The target is a DUF2750 domain-containing protein from Xanthomonadales, possibly a single domain of it. The site combines a loop and nearby strands with a helical stretch, mixing aromatic and charged side chains. Our binder is a nanobody, numbered sequentially along its chain rather than by an antibody scheme. All structures and binding outcomes here are computed, and none has been measured.

Target sequence: MTYALDRAQFERISSLSANARFEEFVSRTTLHQQLWGLRSANGWAVVDAEGDDCFPVWPHPDFAAAWAVGDLADCTPQAIALEAWLTRWTPGMEKDGTLVLVFPTNDDDDEGMVMSASELEDALLGAMGGR

Starting nanobody: EVQLVESGGGLVQPGGSLRLSCAASGFRYILYRDSWVRQAPGKGLEWVSYIEDVFEYINYADSVKGRFTISRDNSKNTLYLQMNSLRAEDTASYYCARSGIFDGGSPVWGQGTLVTVSS

Predicted starting complex, target first:
């Protein structure tokens, strides 16, 4: 656990719009220098969004764990250092064409923002420069 | 054409060391999980170790922890297995395997290199 997240904070943040959750993701990820994905014995989980492979990411493992239901129930949250994300994940995902699904929830109408790895990189670097 | 080519196997005495190499070529994707898997004569496949390209996620089978070290040199596109304190039960054909880091892909396998640990 990177930072303390009680039940009231979890519920409030999970209920934010996709755009507000994106801002929360960028803020927390740059502050705590890490982000979270889902992983099983077979590798890192990706999901299909409109025909594209999207790698889901969260700022805290509790949000990732809450999303790991159904077909993803065998996955567990796994931390990714922000340095590794920027230096290795981002260039590799850009070349491989894998998109990022930022802070999805189980709300069917507001699942999460989808963007390229370089678009997310721009947001992360921008936030780091403004701190 | 995608290929993995292992080398560095041979005959070594118990307590000795060997360094295996696995040269990769022809892969389109960039984010990998690379593994070493071994097969002792007349036995099934036994997973030994893996390393993921983007991370320090290195894992070992309990039978080799503390004796074997997996590593990778991305500039040479080469996977290594340093094997120390070798035992007779380490005698096997050693294969490297590469897959993408995301779930759902099938590994590409090398042809294997034989390690014989015998006095």
């Amino acid at each position: 656990m990177t930072y303390a997240l009680d039940r009231a904070q979890f519920e409030r943040i999970s209920s934010l719009s996709a755009n507000a959750r994106f801002e929360e993701f960028v803020s927390r990820t740059t502050l705590h220098q890490q982000l979270w994905g889902l992983r099983s014995a077979n590798g890192w989980a990706v999901v299909d969004a409109e025909g594209d492979d999207c790698f889901p990411v969260w700022p805290h493992p509790d949000f990732a764990a809450a999303w790991a239901v159904g077909d993803l129930a065998d996955c567990t949250p796994q931390a990714i250092a922000l340095e590794a994300w920027l230096t290795r994940w981002t260039p590799g995902m850009e070349k491989d064409g894998t998109l990022v699904l930022v802070f999805p929830t189980n709300d069917d109408d507001d699942e999460g923002m989808v963007m390229s790895a370089s678009e997310l990189e721009d947001a992360l670097l921008g936030a780091m420069g403004g701190r | 054409e995608v290929q993995l080519v292992e080398s560095g196997g041979g005959l070594v005495q118990p307590g000795g060391s060997l360094r295996l190499s696995c040269a990769a070529s022809g892969f389109r994707y960039i984010l990998y999980r690379d593994s070493w898997v071994r097969q002792a004569p007349g036995k099934g496949l036994e997973w030994v170790s893996y390393i993921e390209d983007v991370f320090e996620y290195i894992n070992y089978a309990d039978s080799v922890k503390g004796r074997f070290t997996i590593s990778r040199d991305n500039s040479k596109n080469t996977l290594y297995l340093q094997m120390n304190s070798l035992r007779a039960e380490d005698t096997a054909s050693y294969y490297c395997a590469r897959s993408g880091i995301f779930d759902g892909g099938s590994p590409v396998w090398g042809q294997g290199t034989l390690v014989t640990v015998s006095s």

## Step 1: positions 30 and 55

Is there any binding benefit from glycine in place of the binder's Ile30 and aspartate in place of its Phe55?

Prediction: Yes, a benefit, and both carry forward. Ile30 lay against target Gly92, whereas glycine only grazes target Arg88, which binder Leu31 now contacts. Aspartate gives up the phenylalanine's packing on target Trp44, Ile80 and Trp89. These mostly lost contacts do not explain the gain.

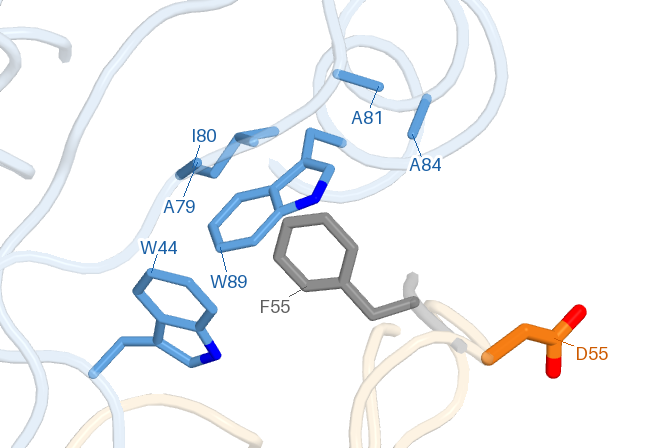
Aspartate in place of binder Phe55 near target Trp44, Ile80 and Trp89, with the old side chain gray, the new one orange and target residues blue. These views use one predicted model apiece and draw its polar contacts as dashes; the description keeps to bonds found in a majority of the models.

## Step 2: positions 53 and 103

Is the variant with serine in place of Asp53 and isoleucine in place of Asp103 a stronger binder?

Prediction: Yes, stronger, and it becomes the running best. Serine forfeits a salt bridge to target Arg88. Isoleucine loses a hydrogen bond to target Ser40 but keeps the backbone bond with target Trp44 and adds packing there. That nonpolar contact may outweigh the losses, though neither replacement is tested alone.

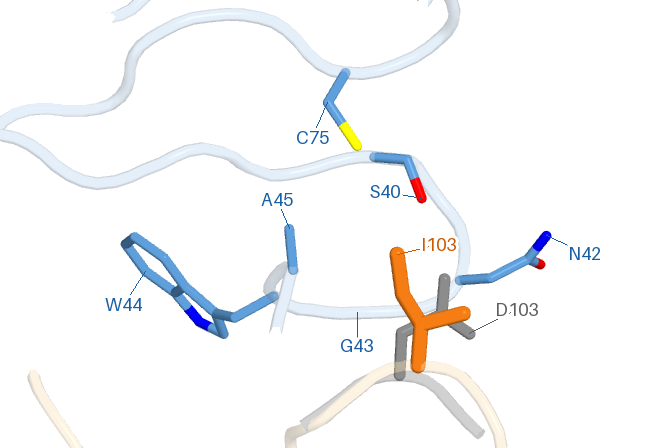
Isoleucine in place of binder Asp103, beside target Ser40, Asn42, Gly43 and Trp44.

## Step 3: positions 50 and 54

Do histidine in place of Tyr50 and isoleucine in place of Val54 undermine the running best?

Prediction: Yes, they undermine it. Histidine still hydrogen-bonds to target Arg39, and isoleucine still rests on target Arg88 and Trp89. With the same partners retained, the cause is unclear.

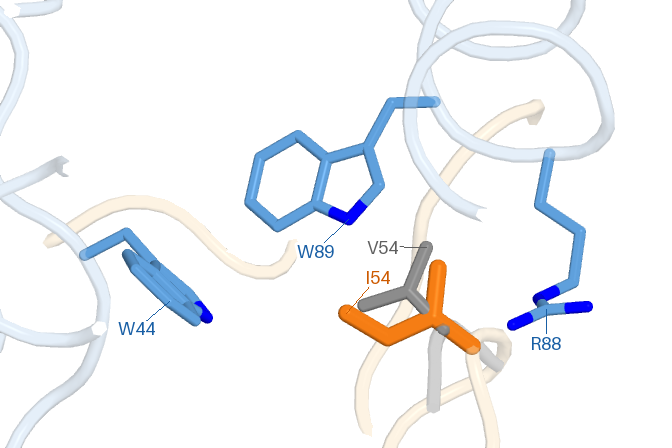
Isoleucine in place of binder Val54, near target Arg88 and Trp89.

## Step 4: positions 30 and 31

Is the variant with isoleucine in place of Gly30 and proline in place of Leu31 the better binder?

Prediction: No, far worse, and it cannot be placed reliably on the target. In the running best, both CDR1 residues make backbone hydrogen bonds to target Asp96, and Leu31 sits against target Trp89 and Gly92. Proline lacks a backbone NH and is the likelier culprit, since the starting design accommodates Ile30.

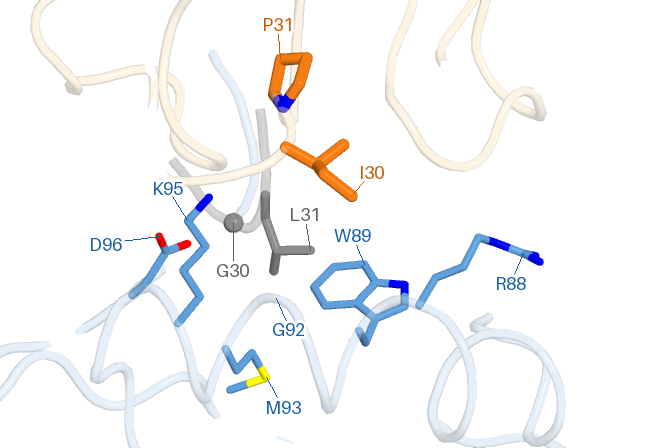
Isoleucine and proline in place of binder Gly30 and Leu31, overlaid on the earlier pose near target Trp89, Gly92 and Asp96.

## Step 5: positions 53 and 102

Arginine in place of Ser53 and tryptophan in place of Phe102: keep or toss?

Prediction: Toss; binding worsens. Tryptophan retains the phenylalanine's contacts with target Trp44, Val46, Phe55 and Thr98, and adds target Trp89 and Met93. Arginine, like serine, only brushes target Arg88. Crowding or charge repulsion could be responsible; more contact need not mean a better fit.

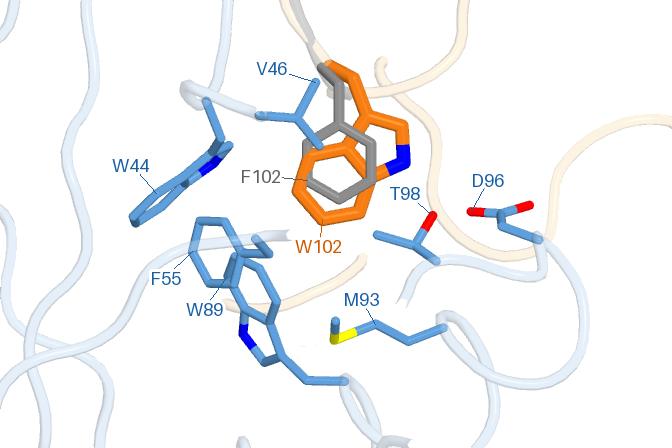
Tryptophan in place of binder Phe102, among target Trp44, Val46, Phe55, Trp89 and Met93.

## Step 6: positions 29 and 31

Do phenylalanine in place of Tyr29 and lysine in place of Leu31 reduce affinity?

Prediction: Yes, sharply, and no dependable pose emerges. Tyr29 only skims target Lys95 and Asp96, so suspicion falls on lysine, which would bring a charge to leucine's nonpolar seat on target Trp89 and Gly92.

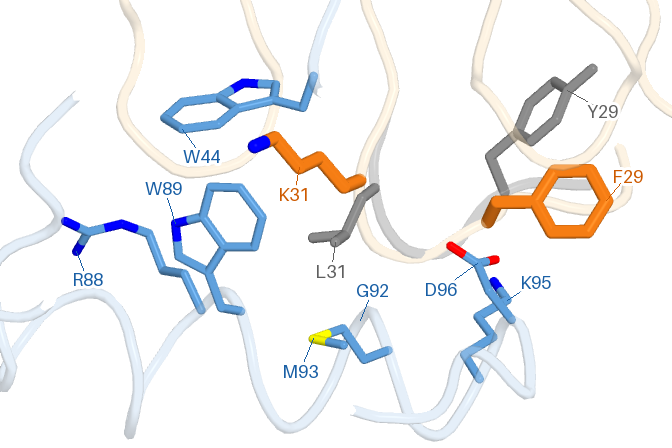
Phenylalanine and lysine in place of binder Tyr29 and Leu31, overlaid on the earlier pose near target Trp89, Gly92 and Lys95.

## Step 7: positions 28 and 57

Is there any benefit from threonine in place of both Arg28 and Tyr57?

Prediction: None; the pair is a liability. Position 28 stays peripheral, while position 57 loses its packing on target Arg39. Binder Glu56 gains a salt bridge to target Arg88, but binder Glu52 loses its hydrogen bond to target Trp44, which may matter more.

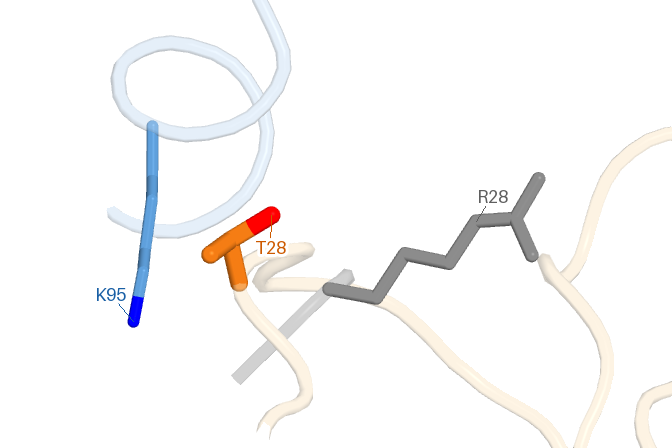
Threonine in place of binder Arg28, near target Lys95.

## Step 8: positions 52 and 103

Do aspartate in place of Glu52 and leucine in place of Ile103 make a stronger binder?

Prediction: No, a weaker one. Aspartate keeps the salt bridge to target Arg39 but, a carbon shorter, misses the hydrogen bond to target Trp44. Binder Tyr50 also lets go of that arginine. Leucine retains isoleucine's contacts and adds target Ala45, so the thinner polar network is a plausible cause.

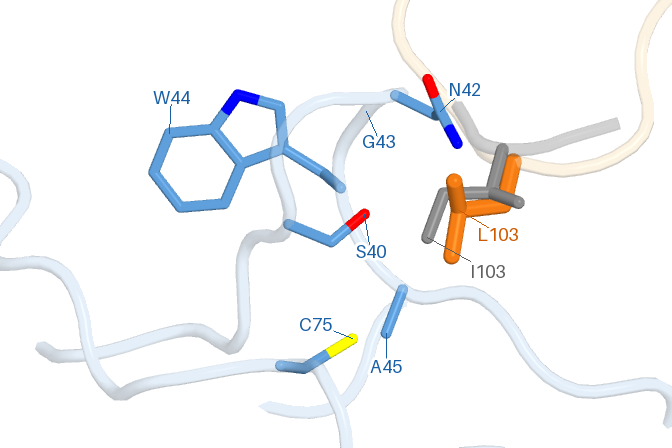
Leucine in place of binder Ile103, along target Asn42, Gly43, Trp44 and Ala45.

## Step 9: positions 33 and 52

Do glutamate in place of Arg33 and asparagine in place of Glu52 undermine the running best?

Prediction: Yes, severely. Arg33 sits near the like-charged target Arg39, so reversing its charge looks attractive, but it also hydrogen-bonds to the backbone of target Ala41. Neither new residue holds a lasting contact, and binder Tyr50 and Tyr57 lose target Arg39 too. The polar cluster apparently works as a unit.

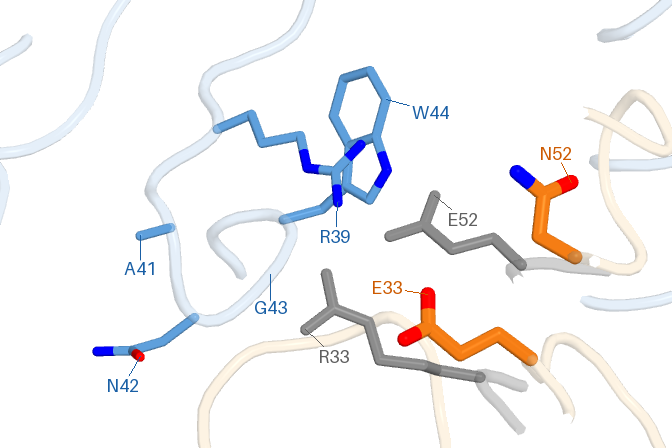
Glutamate and asparagine in place of binder Arg33 and Glu52, near target Arg39, Ala41 and Trp44.

## Step 10: positions 27 and 102

Is the variant with tyrosine in place of Phe27 and methionine in place of Phe102 the better binder?

Prediction: No, worse. Position 27 loses a faint touch on target Lys95. Methionine reaches target Trp44, Val46 and Phe55 but not Thr98, and binder Tyr57 slips off target Arg39. A flexible chain may fill this pocket less well than a flat ring.

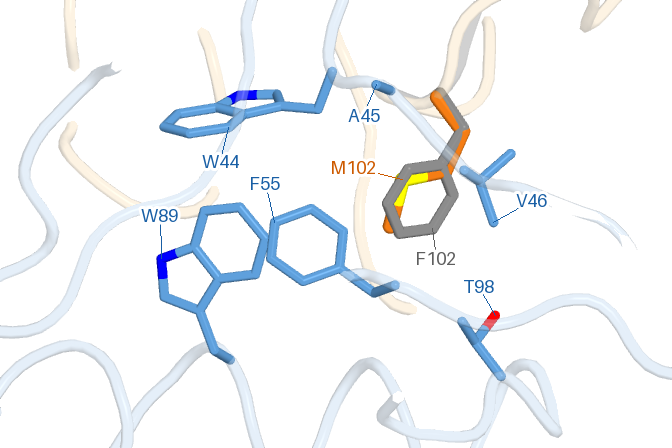
Methionine in place of binder Phe102, among target Trp44, Val46, Phe55 and Thr98.

## Step 11: positions 28, 31 and 103

Lysine in place of Arg28, aspartate in place of Leu31 and valine in place of Ile103: keep or toss?

Prediction: Toss; binding is much worse. Lysine stays marginal, but the binder shifts. Aspartate leaves the target helix for a backbone bond to target Arg39, and valine loses the backbone pairing with target Trp44. Disturbing two anchors together probably explains the damage.

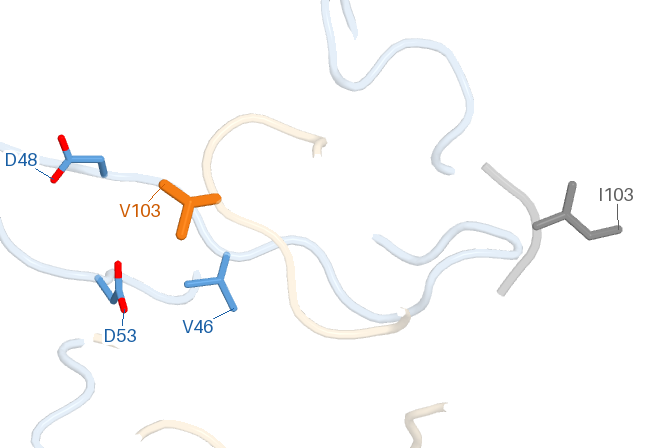
Valine in place of binder Ile103 near target Val46, Asp48 and Asp53, with the old binder overlaid on the new pose.

## Step 12: positions 28 and 57

Do glutamine in place of Arg28 and isoleucine in place of Tyr57 reduce affinity?

Prediction: No, they leave it about as is, and the running best stands. Position 28 trades a glancing contact with target Asp96 for a backbone bond to target Lys95. Isoleucine lies against target Arg39 as tyrosine does, suggesting that this contact needs no ring.

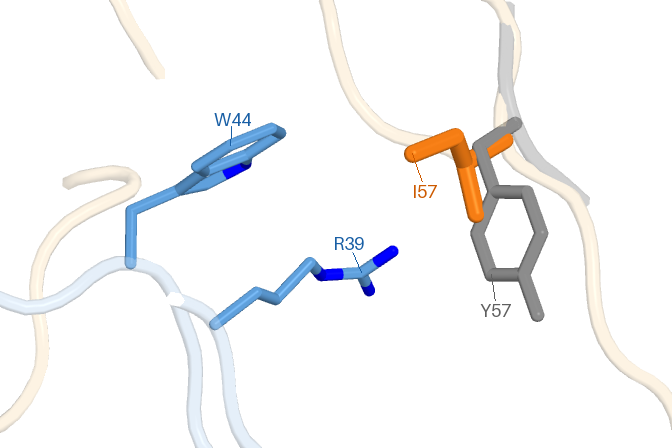
Isoleucine in place of binder Tyr57, near target Arg39 and Trp44.

## Step 13: positions 54, 57 and 105

Is there any benefit from proline in place of Val54, threonine in place of Tyr57 and serine in place of Gly105?

Prediction: No benefit, no harm, so none carries forward. Proline stays on target Trp89 and exchanges packing on target Arg88 for a backbone bond. Position 105 remains off the interface. Threonine again loses target Arg39, suggesting that this loss alone does not explain step 7.

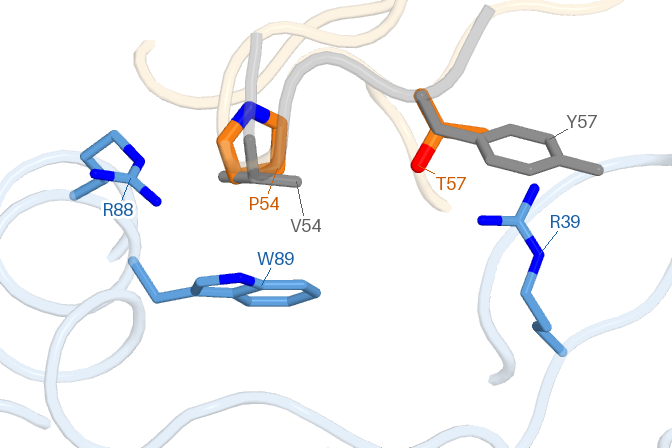
Proline and threonine in place of binder Val54 and Tyr57, near target Arg39, Arg88 and Trp89.

## Step 14: positions 29, 102 and 105

Do asparagine in place of Tyr29, tyrosine in place of Phe102 and serine in place of Gly105 make a stronger binder?

Prediction: Yes, stronger, and all three join the running best. Tyrosine gives up target Trp44 but keeps its ring against target Val46, Phe55 and Thr98, adding a hydrogen bond to that threonine. Positions 29 and 105 still make little or no contact, so the hydroxyl is a likely, though unproven, source of the gain.

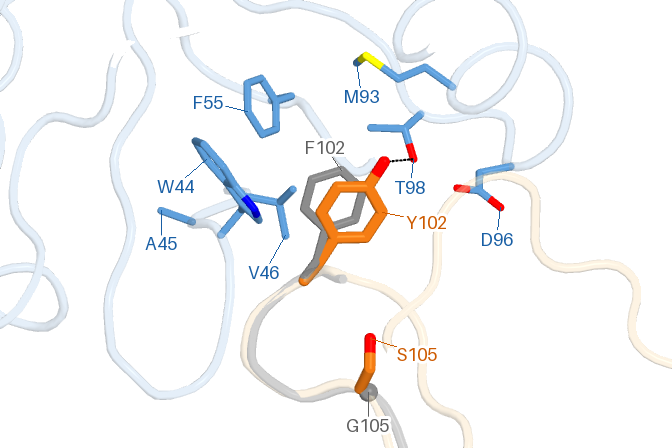
Tyrosine and serine in place of binder Phe102 and Gly105, with target Val46, Phe55 and Thr98.

## Step 15: positions 30, 31 and 103

Do leucine in place of Gly30, phenylalanine in place of Leu31 and aspartate in place of Ile103 undermine the running best?

Prediction: Yes, badly. The bulkier CDR1 pair covers more of the target helix but loses both backbone bonds to target Asp96. Aspartate keeps its backbone bond to target Trp44, yet packs only on target Asn42, and binder Tyr102 leaves target Thr98. New contacts from binder Val54 and Asp55 apparently cannot compensate.

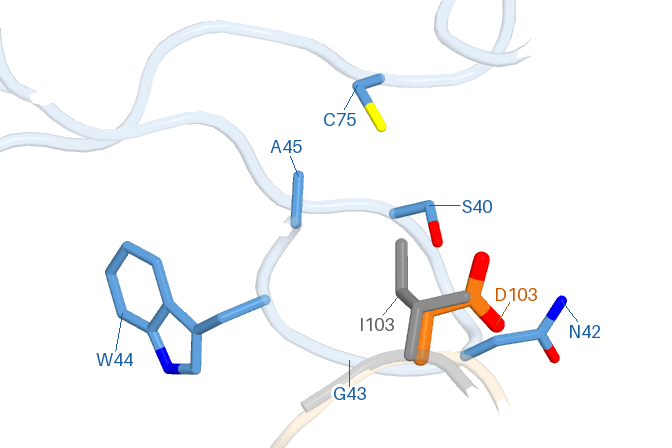
Aspartate in place of binder Ile103, beside target Asn42, Gly43 and Trp44.

## Step 16: positions 30 and 103

Is the variant with tyrosine in place of Gly30 and leucine in place of Ile103 the better binder?

Prediction: No, worse. Tyrosine keeps the bond to target Asp96 and leans on target Lys95, while binder Leu31 moves from target Trp89 to Met93. Leucine at 103 misses target Ala45, and binder Tyr102 loses its hydrogen bond to target Thr98. Bulk at position 30 may unsettle the neighboring contacts.

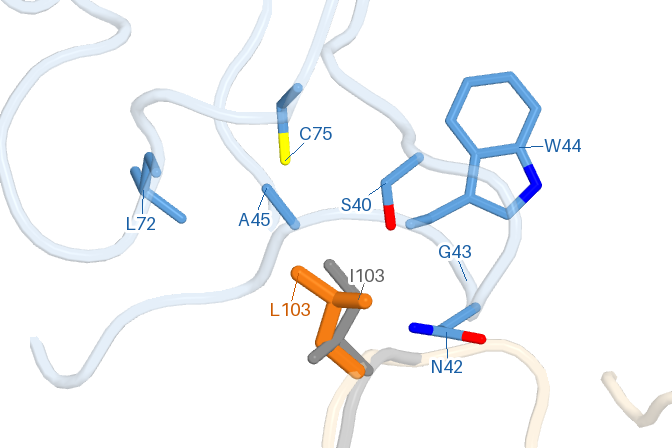
Leucine in place of binder Ile103, near target Asn42, Gly43, Trp44 and Ala45.

## Step 17: positions 102 and 103

Histidine in place of Tyr102 and phenylalanine in place of Ile103: keep or toss?

Prediction: Toss; binding worsens. Phenylalanine extends isoleucine's contacts to target Leu72 and Cys75, but histidine retains only target Val46, losing target Phe55 and Thr98. The underfilled pocket may cost more than the extra reach returns.

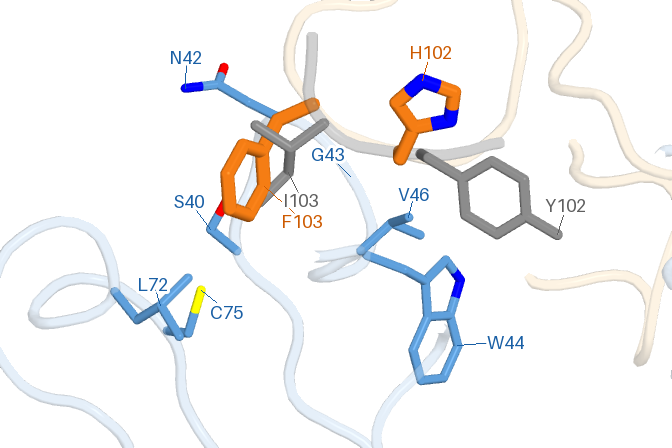
Histidine and phenylalanine in place of binder Tyr102 and Ile103, near target Trp44, Val46, Leu72 and Cys75.

## What this target wants

The best design comes from step 14 and carries Asn29, Gly30, Ser53, Asp55, Tyr102, Ile103 and Ser105. It is predicted to bind far better than the start, with moderate confidence in the modelled interface.

Final nanobody: EVQLVESGGGLVQPGGSLRLSCAASGFRNGLYRDSWVRQAPGKGLEWVSYIESVDEYINYADSVKGRFTISRDNSKNTLYLQMNSLRAEDTASYYCARSGIYIGSSPVWGQGTLVTVSS

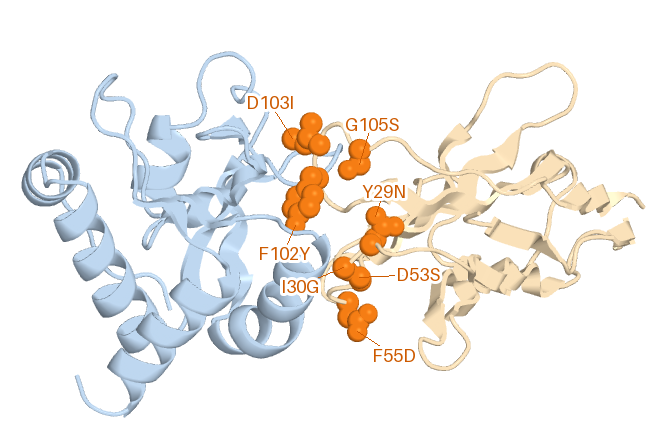
The final complex, with the target pale blue, the binder pale orange and side chains that differ from the start as orange spheres.

Because replacements come in groups, preferences at single positions are inferences. In CDR1, the predictions favor a small residue at 30 and leucine at 31, with both backbones bonded to target Asp96 and the leucine against target Trp89 and Gly92. In CDR3, they favor Ile101 and Ile103 pairing their backbones with target Trp44, and a tyrosine at 102 that fits against target Val46 and Phe55 while hydrogen-bonding to target Thr98.

Around target Arg39, they favor keeping binder Arg33, Tyr50 and Glu52 together, with glutamate long enough to reach target Trp44 as well. Binder positions 54 and 57 appear more forgiving. The predictions argue against proline, charge or a bulky ring at 31, against dismantling the polar cluster, and against adding bulk merely to touch more of the target.